The starting design is a nanobody modelled against an Ig-like domain-containing protein from Escherichia coli. All structures and outcomes here are computed, and none has been measured.

Target sequence: PASASVKVGATTTLTFTVKPDGASDKAISVHSSDPQTATVTLNGLVATVKGVKQGSVSIVGMTADGNFVAVAAVAVSAAG

Starting nanobody: QVQLQESGGGLVQAGGSLRLSCAASGRTDSLILVGWFRQAPGKEREFVAAIVLSVGPTKYVDSVKGRFTISRDNSKNTVYLEMNSLKPEDTAVYYCGASVLREAPIPRQSYYNYWGQGTQVTVSS

Predicted complex (target, then binder):
């Protein structure tokens, strides 16, 4: 997924697809570019993004071997 | 639209250290990934290290792990390669490259959209 939106206090999910180059490298890590705007947690290849403060962030997924990167833009909008 | 300029290369004895800089200018807000590659005479350009600018994760080629550190400044417009414990086999022209692609294989040079002109690093024995 290239982008998502979420309201402050809500969550949404992103699913990262691991390309088959080096199929044994399916583990990923995820990172928020600003956890004070949105936080992220990971279960398998599915990241749960929680909106914290209005703004925008990048959520970056990277394979454990560091060979592949994918970036999703997340917009956090006000709760009301 | 993006210009990259390397600096910091030079001559150093084995065991020594150098710090390379890659300064980005132009429309730098679109950059996702900055990497260092090197090319020794008669060889193909090979991946050295990369950093994901927005969040900081890094990737290194195995031969430099523990010796080289890639980092970025707070503005994300300058990326550094700190090279310690240098060996003669590290001798090469070092190039920085930058990618704007939202999905990329990190060590693949064809996925980097912008390149600098290179800086020579020579490690004498």
């Amino acid at each position: 997924p290239a982008s998502a939106s979420v309201k402050v206090g809500a969550t949404t999910t992103l699913t990262f697809t691991v390309k088959p180059d080096g199929a044994s490298d399916k583990a990923i890590s995820v990172h928020s570019s600003d956890p004070q705007t949105a936080t992220v947690t990971l279960n398998g290849l599915v990241a749960t993004v929680k909106g914290v403060k209005q703004g925008s962030v990048s959520i970056v997924g990277m394979t454990a071997d560091g060979n592949f990167v994918a970036v999703a833009a997340v917009a956090v909008s006000a709760a009301g | 639209q993006v210009q990259l300029q390397e600096s910091g290369g030079g001559l150093v004895q084995a065991g020594g250290s150098l710090r390379l800089s890659c300064a980005a200018s132009g429309r730098t807000d679109s950059l996702i990934l900055v990497g260092w590659f090197r090319q020794a005479p008669g060889k193909e350009r090979e991946f050295v290290a990369a950093i994901v600018l927005s969040v900081g994760p890094t990737k290194y080629v195995d031969s430099v792990k523990g010796r080289f550190t890639i980092s970025r400044d707070n503005s994300k417009n300058t990326v550094y390669l700190e090279m310690n414990s240098l060996k003669p086999e590290d001798t090469a022209v070092y190039y920085c490259g930058a990618s704007v692609l939202r999905e990329a294989p990190i060590p693949r040079q064809s996925y980097y959209n912008y390149w600098g002109q290179g800086t020579q690093v020579t490690v004498s024995s």

Residues are numbered sequentially along each chain, not by an antibody scheme. The nanobody's CDR3 runs alongside a target strand and the loop leading into it, with backbone hydrogen bonds from Arg102, Ala104 and Ile106 to the target's Val71, Val69 and Asn67, respectively. In CDR2, Val52, Val55 and Pro57 cover a patch formed by the target's His31, Ser33, Val60 and Met62, while Lys59 reaches the Asp65–Asn67 loop. Ile32 of CDR1 rests against the target's Val71. Each trial mutates the template, meaning the best design so far, and is compared with it.

Trial 1, P57L, replaces the CDR2 proline that lies against the target's His31 and Met62. The mutant is predicted to bind more tightly and becomes the template. Leu57 touches the same residues, while the nanobody's Ile106 loses contact with the target's Phe68. The contacts do not explain the gain, which may come from freeing the backbone of proline's constraint.

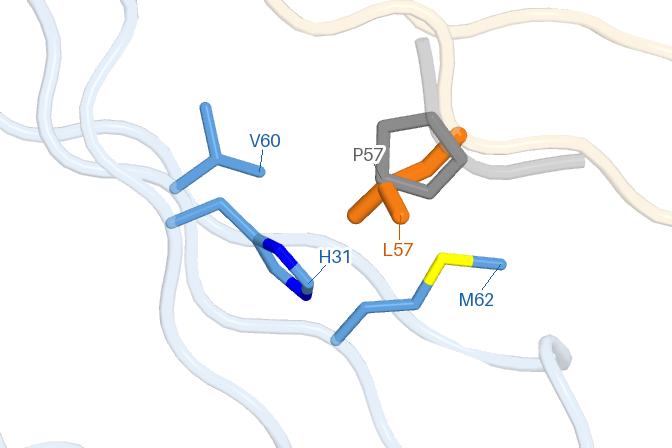
P57L beside the target's His31, Val60 and Met62, with the old side chain in gray, the new one in orange and target residues in blue. Here and below, any dashes link polar atoms that lie close in one sampled model; the text follows the consensus of the predictions, so the two can differ.

Trial 2 tests R102I in CDR3. In the template, Arg102 hydrogen-bonds to the backbone of the target's Ala2, besides pairing with Val71. The two designs perform alike in silico, so arginine stays. Ile102 makes a nonpolar contact with Ala2 and keeps the backbone bond to Val71, suggesting that the main chain matters most here.

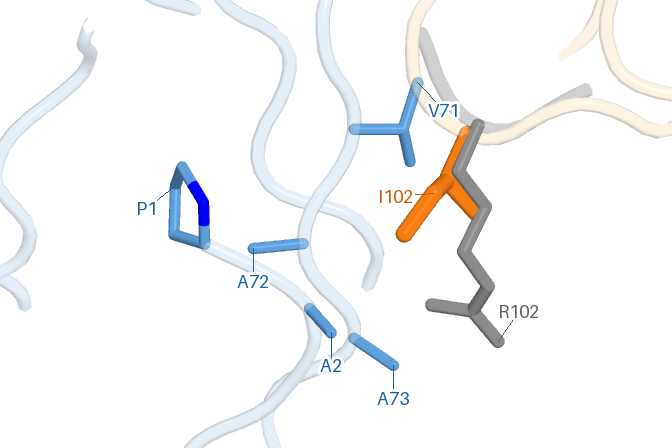
R102I with the target's Ala2, Val71 and Ala73.

In trial 3, T58R alters a CDR2 residue that only grazes the target's Met62. Predicted binding is essentially unchanged, and the mutation is not kept. Arg58 is just as peripheral, so its added length and charge apparently find no partner.

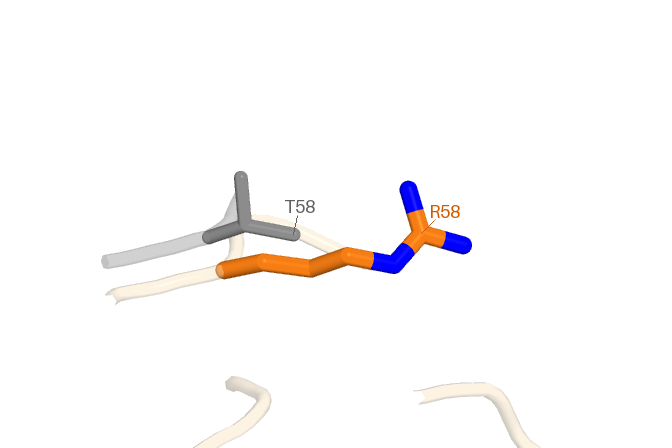
T58R, with no target residue near enough to be drawn.

Trial 4 introduces A104P where the CDR3 backbone pairs with the target's Val69. This design underperforms in silico and is dropped. Pro104 still touches Val69, but the hydrogen bond is gone, as is the contact between the nanobody's Glu103 and the target's Phe68. Proline has no amide hydrogen to donate, and it probably disrupts the strand pairing.

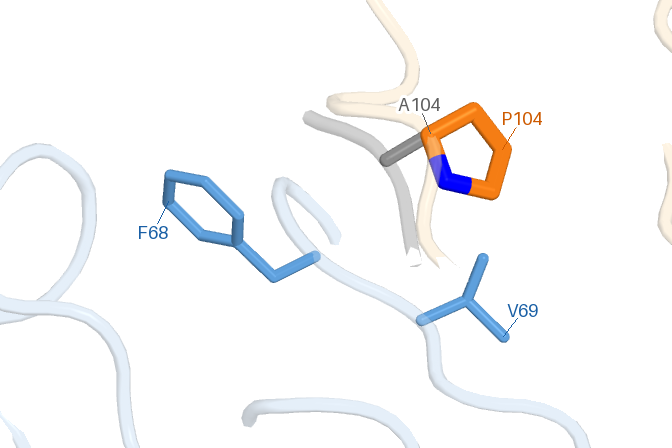
A104P next to the target's Phe68 and Val69.

Trial 5, I106W, enlarges a CDR3 residue that bonds to the backbone of the target's Asn67 and sits against Asn67 and Val69. Weaker binding is predicted, and isoleucine is retained. Trp106 preserves these interactions and adds Phe68, but the nanobody's Lys59 loses its hydrogen bond to the target's Asp65. The bulky indole may disturb the fit against this loop, despite touching more of the target.

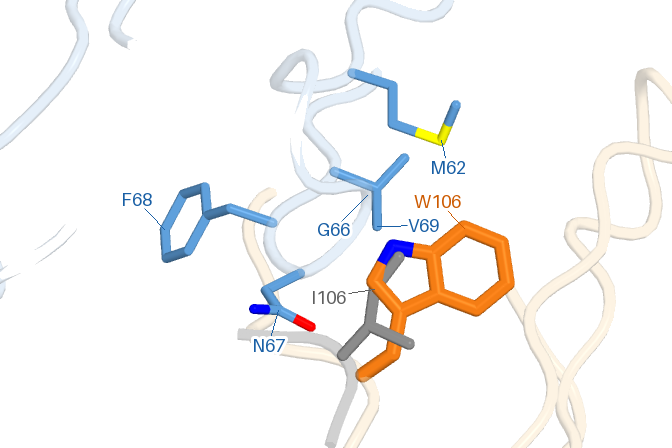
I106W among the target's Met62, Asn67, Phe68 and Val69.

Trial 6 makes P105R, removing a CDR3 proline that leans on the target's Phe68. The mutant outperforms the template in silico and replaces it, so the template now carries P57L+P105R. Arg105 only brushes the target's Lys19, Asp21, Asn67 and Phe68, and the nanobody's Ile106 loses its side-chain contact with Asn67. Such light contacts hardly account for the gain. One possibility is that CDR3 settles along the target strand more easily without proline.

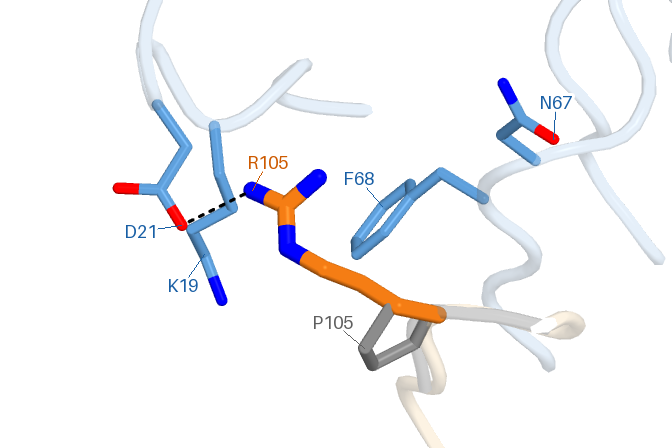
P105R near the target's Lys19, Asp21, Asn67 and Phe68.

In trial 7, V52Y changes the CDR2 valine that meets the target's Val60. The design is predicted to bind far more weakly and is discarded. The complex cannot be modelled with confidence, so no contacts can be assigned to Tyr52. A plausible reading is that a spot suited to valine has no room for an aromatic ring.

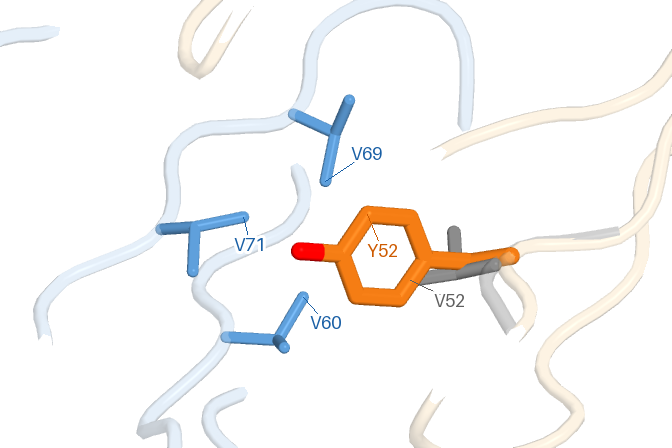
V52Y with the target's Val60, Val69 and Val71.

Trial 8, R105K, swaps one positive side chain for another where arginine skims the target's Lys19, Asp21, Asn67 and Phe68. The computed outcome is about the same, and Arg105 remains. Lysine keeps only faint contact with Asn67 and Phe68, so reaching Lys19 and Asp21 seems unnecessary.

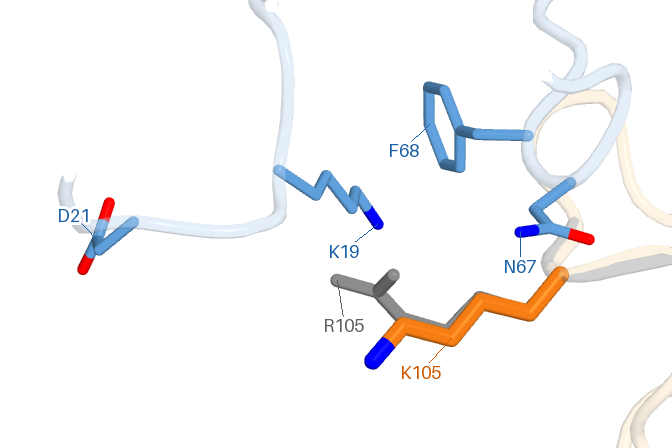
R105K near the target's Lys19, Asp21, Asn67 and Phe68.

Trial 9 places A104K at the alanine whose backbone bonds to the target's Val69. It underperforms by a wide margin in silico and is not adopted. Lys104 keeps the hydrogen bond and adds side-chain contact with Val69, so the contacts alone do not explain the loss. A long, charged side chain may be costly to accommodate against this nonpolar residue. With the proline result, this suggests that the position needs both a free backbone amide and a small side chain.

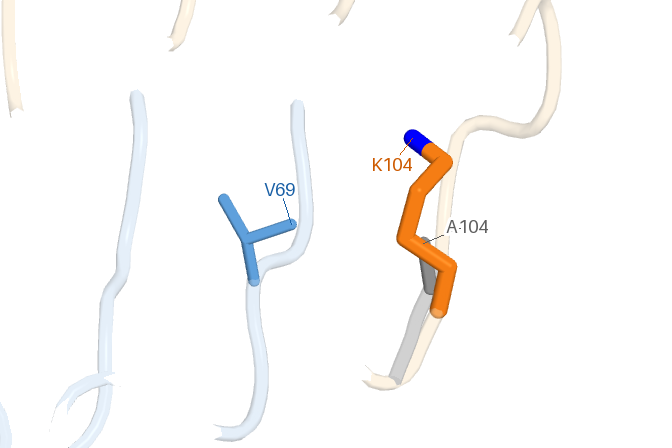
A104K beside the target's Val69.

Trial 10 examines K59V in CDR2. Lys59 hydrogen-bonds to the target's Asn67 and to the backbone of Asp65, and lies against Gly66. The mutant is level with the template in silico, and lysine stays. Val59 gives up the hydrogen bonds and touches Met62 and Gly66, while the nanobody's Ile32 regains contact with the target's Val71. Either nonpolar contact compensates or the bonds contribute little. This also makes the lost Asp65 bond an unlikely sole cause of the I106W result.

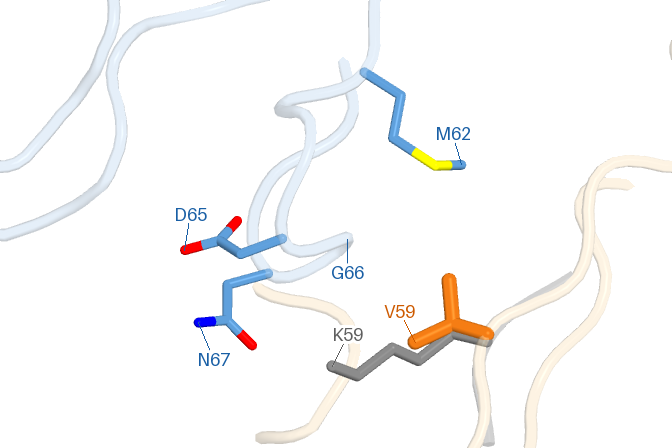
K59V with the target's Met62, Asp65, Gly66 and Asn67.

In trial 11, L57S shortens the leucine that covers the target's His31 and Met62. Predicted binding shows no clear change, leaving Leu57 in place. Ser57 touches only Met62. That a small polar residue can stand in for leucine supports the idea that the earlier gain came from removing proline.

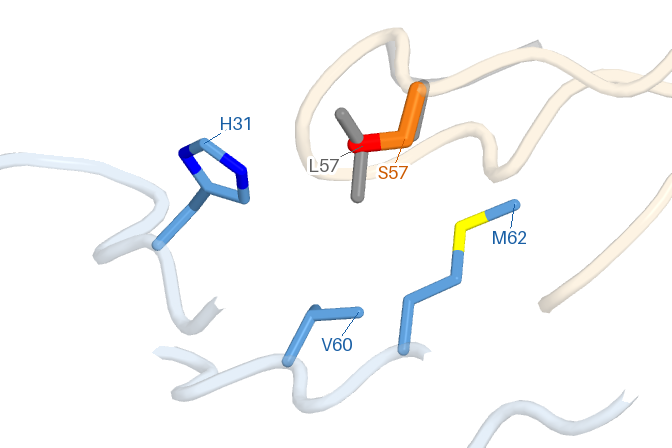
L57S beside the target's His31, Val60 and Met62.

Trial 12 applies R102L to an arginine that, in the current template, engages the target through its backbone bond with Val71. The designs are comparable in silico, and the template is unchanged. Leu102 makes the same bond, as expected of an interaction that does not involve the side chain.

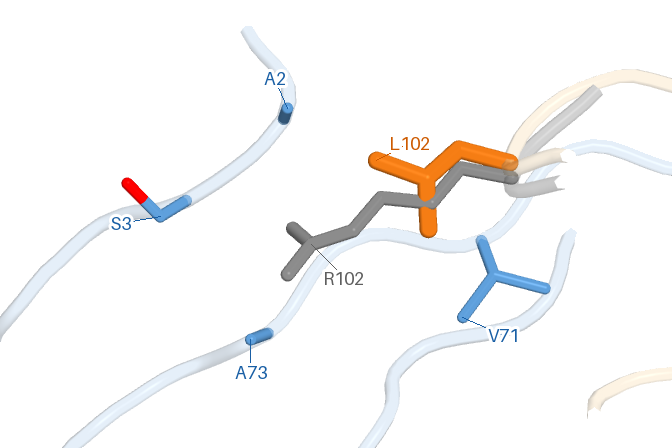
R102L with the target's Ala2, Ser3, Val71 and Ala73.

Trial 13, R102P, puts proline at this same partner of the target's Val71. Predicted binding is again similar, and arginine is kept. The backbone bond survives, and the nanobody's Ile32 touches Val71. Because proline cannot donate a hydrogen bond, position 102 presumably accepts one through its carbonyl, which would explain why proline is tolerated here but not at 104.

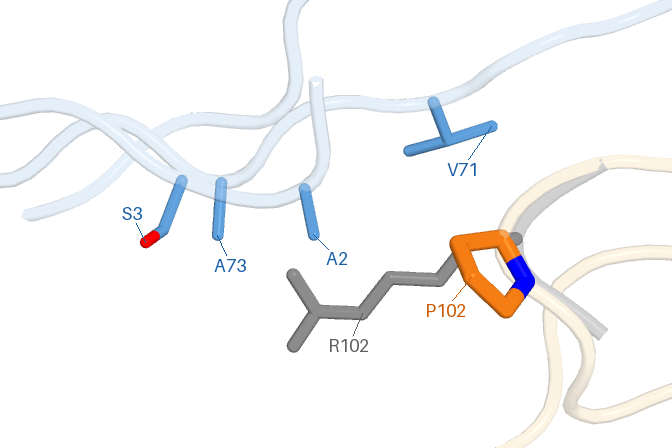
R102P with the target's Ala2, Ser3, Val71 and Ala73.

Trial 14 tries V55L at the CDR2 valine nestled against the target's His31, Ser33 and Val60. The mutant is predicted to bind more weakly and is set aside. Leu55 has the same partners, and the nanobody's Ile32 gains contact with the target's Val71, so no lost contact explains the result. The compact, β-branched valine may simply fit this surface better.

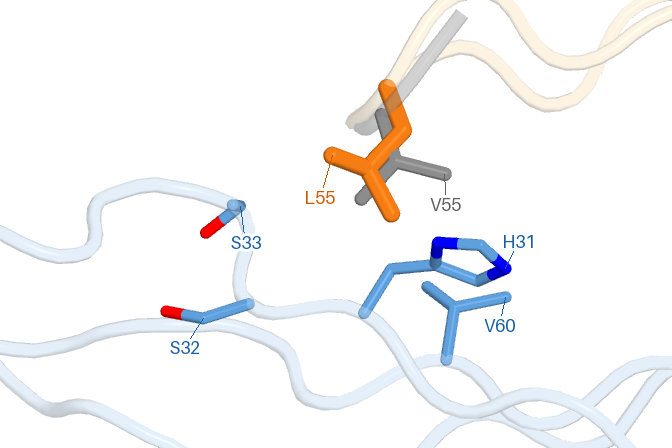
V55L against the target's His31, Ser32, Ser33 and Val60.

In trial 15, R105Y exchanges the arginine loosely adjoining the target's Lys19, Asp21, Asn67 and Phe68 for an aromatic residue. It performs on a par with the template in silico and is not carried forward. Tyr105 rests on the target's Gly22 and Asn67, and the nanobody's Ile32 and Ile106 pick up contacts with Val71 and Asn67, respectively. Since arginine, lysine and tyrosine fare alike, positive charge is unlikely to explain the advantage over proline.

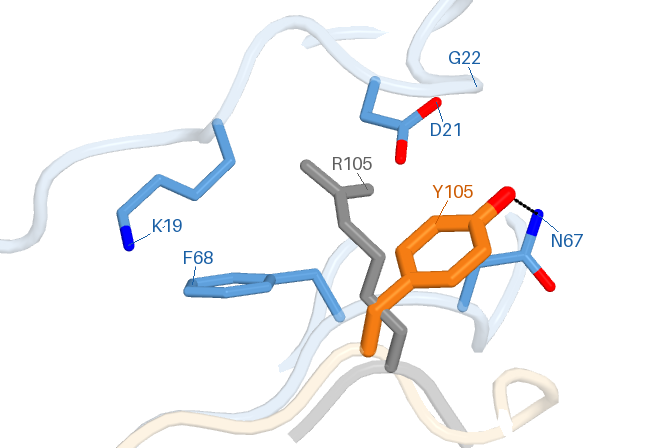
R105Y near the target's Asp21, Gly22, Asn67 and Phe68.

Trial 16, E103R, reverses the charge of a CDR3 residue lying across the target's Phe68 and Ala70. Tighter binding is predicted, and the mutant becomes the template. Arg103 leaves Ala70, stays against Phe68 and forms a hydrogen bond to the backbone of the target's Thr17. The gain probably reflects a side chain long enough to lie along the aromatic ring and still donate to a backbone carbonyl, which glutamate cannot do.

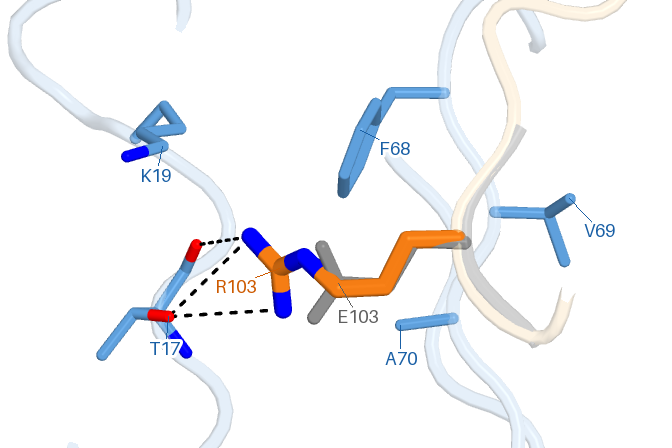
E103R with the target's Thr17, Lys19, Phe68 and Ala70.

The best design overall is P57L+E103R+P105R. It far outperforms the starting nanobody in silico, although its interface is modelled with only moderate confidence.

Final nanobody: QVQLQESGGGLVQAGGSLRLSCAASGRTDSLILVGWFRQAPGKEREFVAAIVLSVGLTKYVDSVKGRFTISRDNSKNTVYLEMNSLKPEDTAVYYCGASVLRRARIPRQSYYNYWGQGTQVTVSS

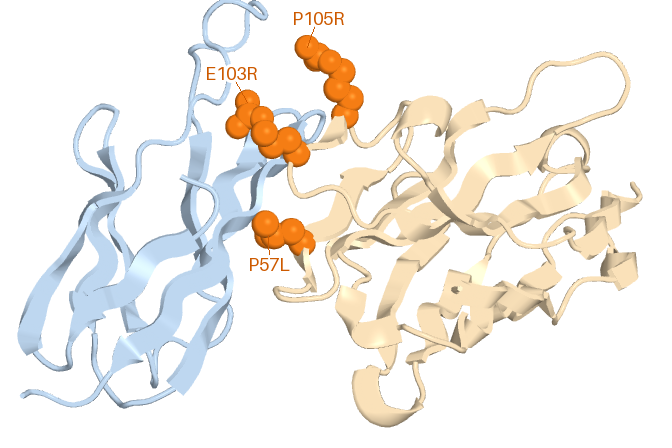
The final complex, with the target in pale blue, the nanobody in pale orange and the side chains that differ from the start as orange spheres.

For this target, the predictions favor a CDR3 whose backbone pairs with the target's Val71, Val69 and Asn67 through binder positions 102, 104 and 106. Position 104 does best as alanine, and 106 prefers isoleucine to tryptophan. Arginine is favored at 103, where it lies on the target's Phe68 and reaches the Thr17 backbone. In CDR2, compact valines at 52 and 55 suit the patch around the target's Val60. Binder positions 58, 59 and 102 tolerate every replacement tried, while 57 accepts leucine or serine and 105 accepts arginine, lysine or tyrosine. The predictions argue against proline at 57, 104 and 105, and against larger side chains at 52, 55, 104 and 106, even when these touch more of the target.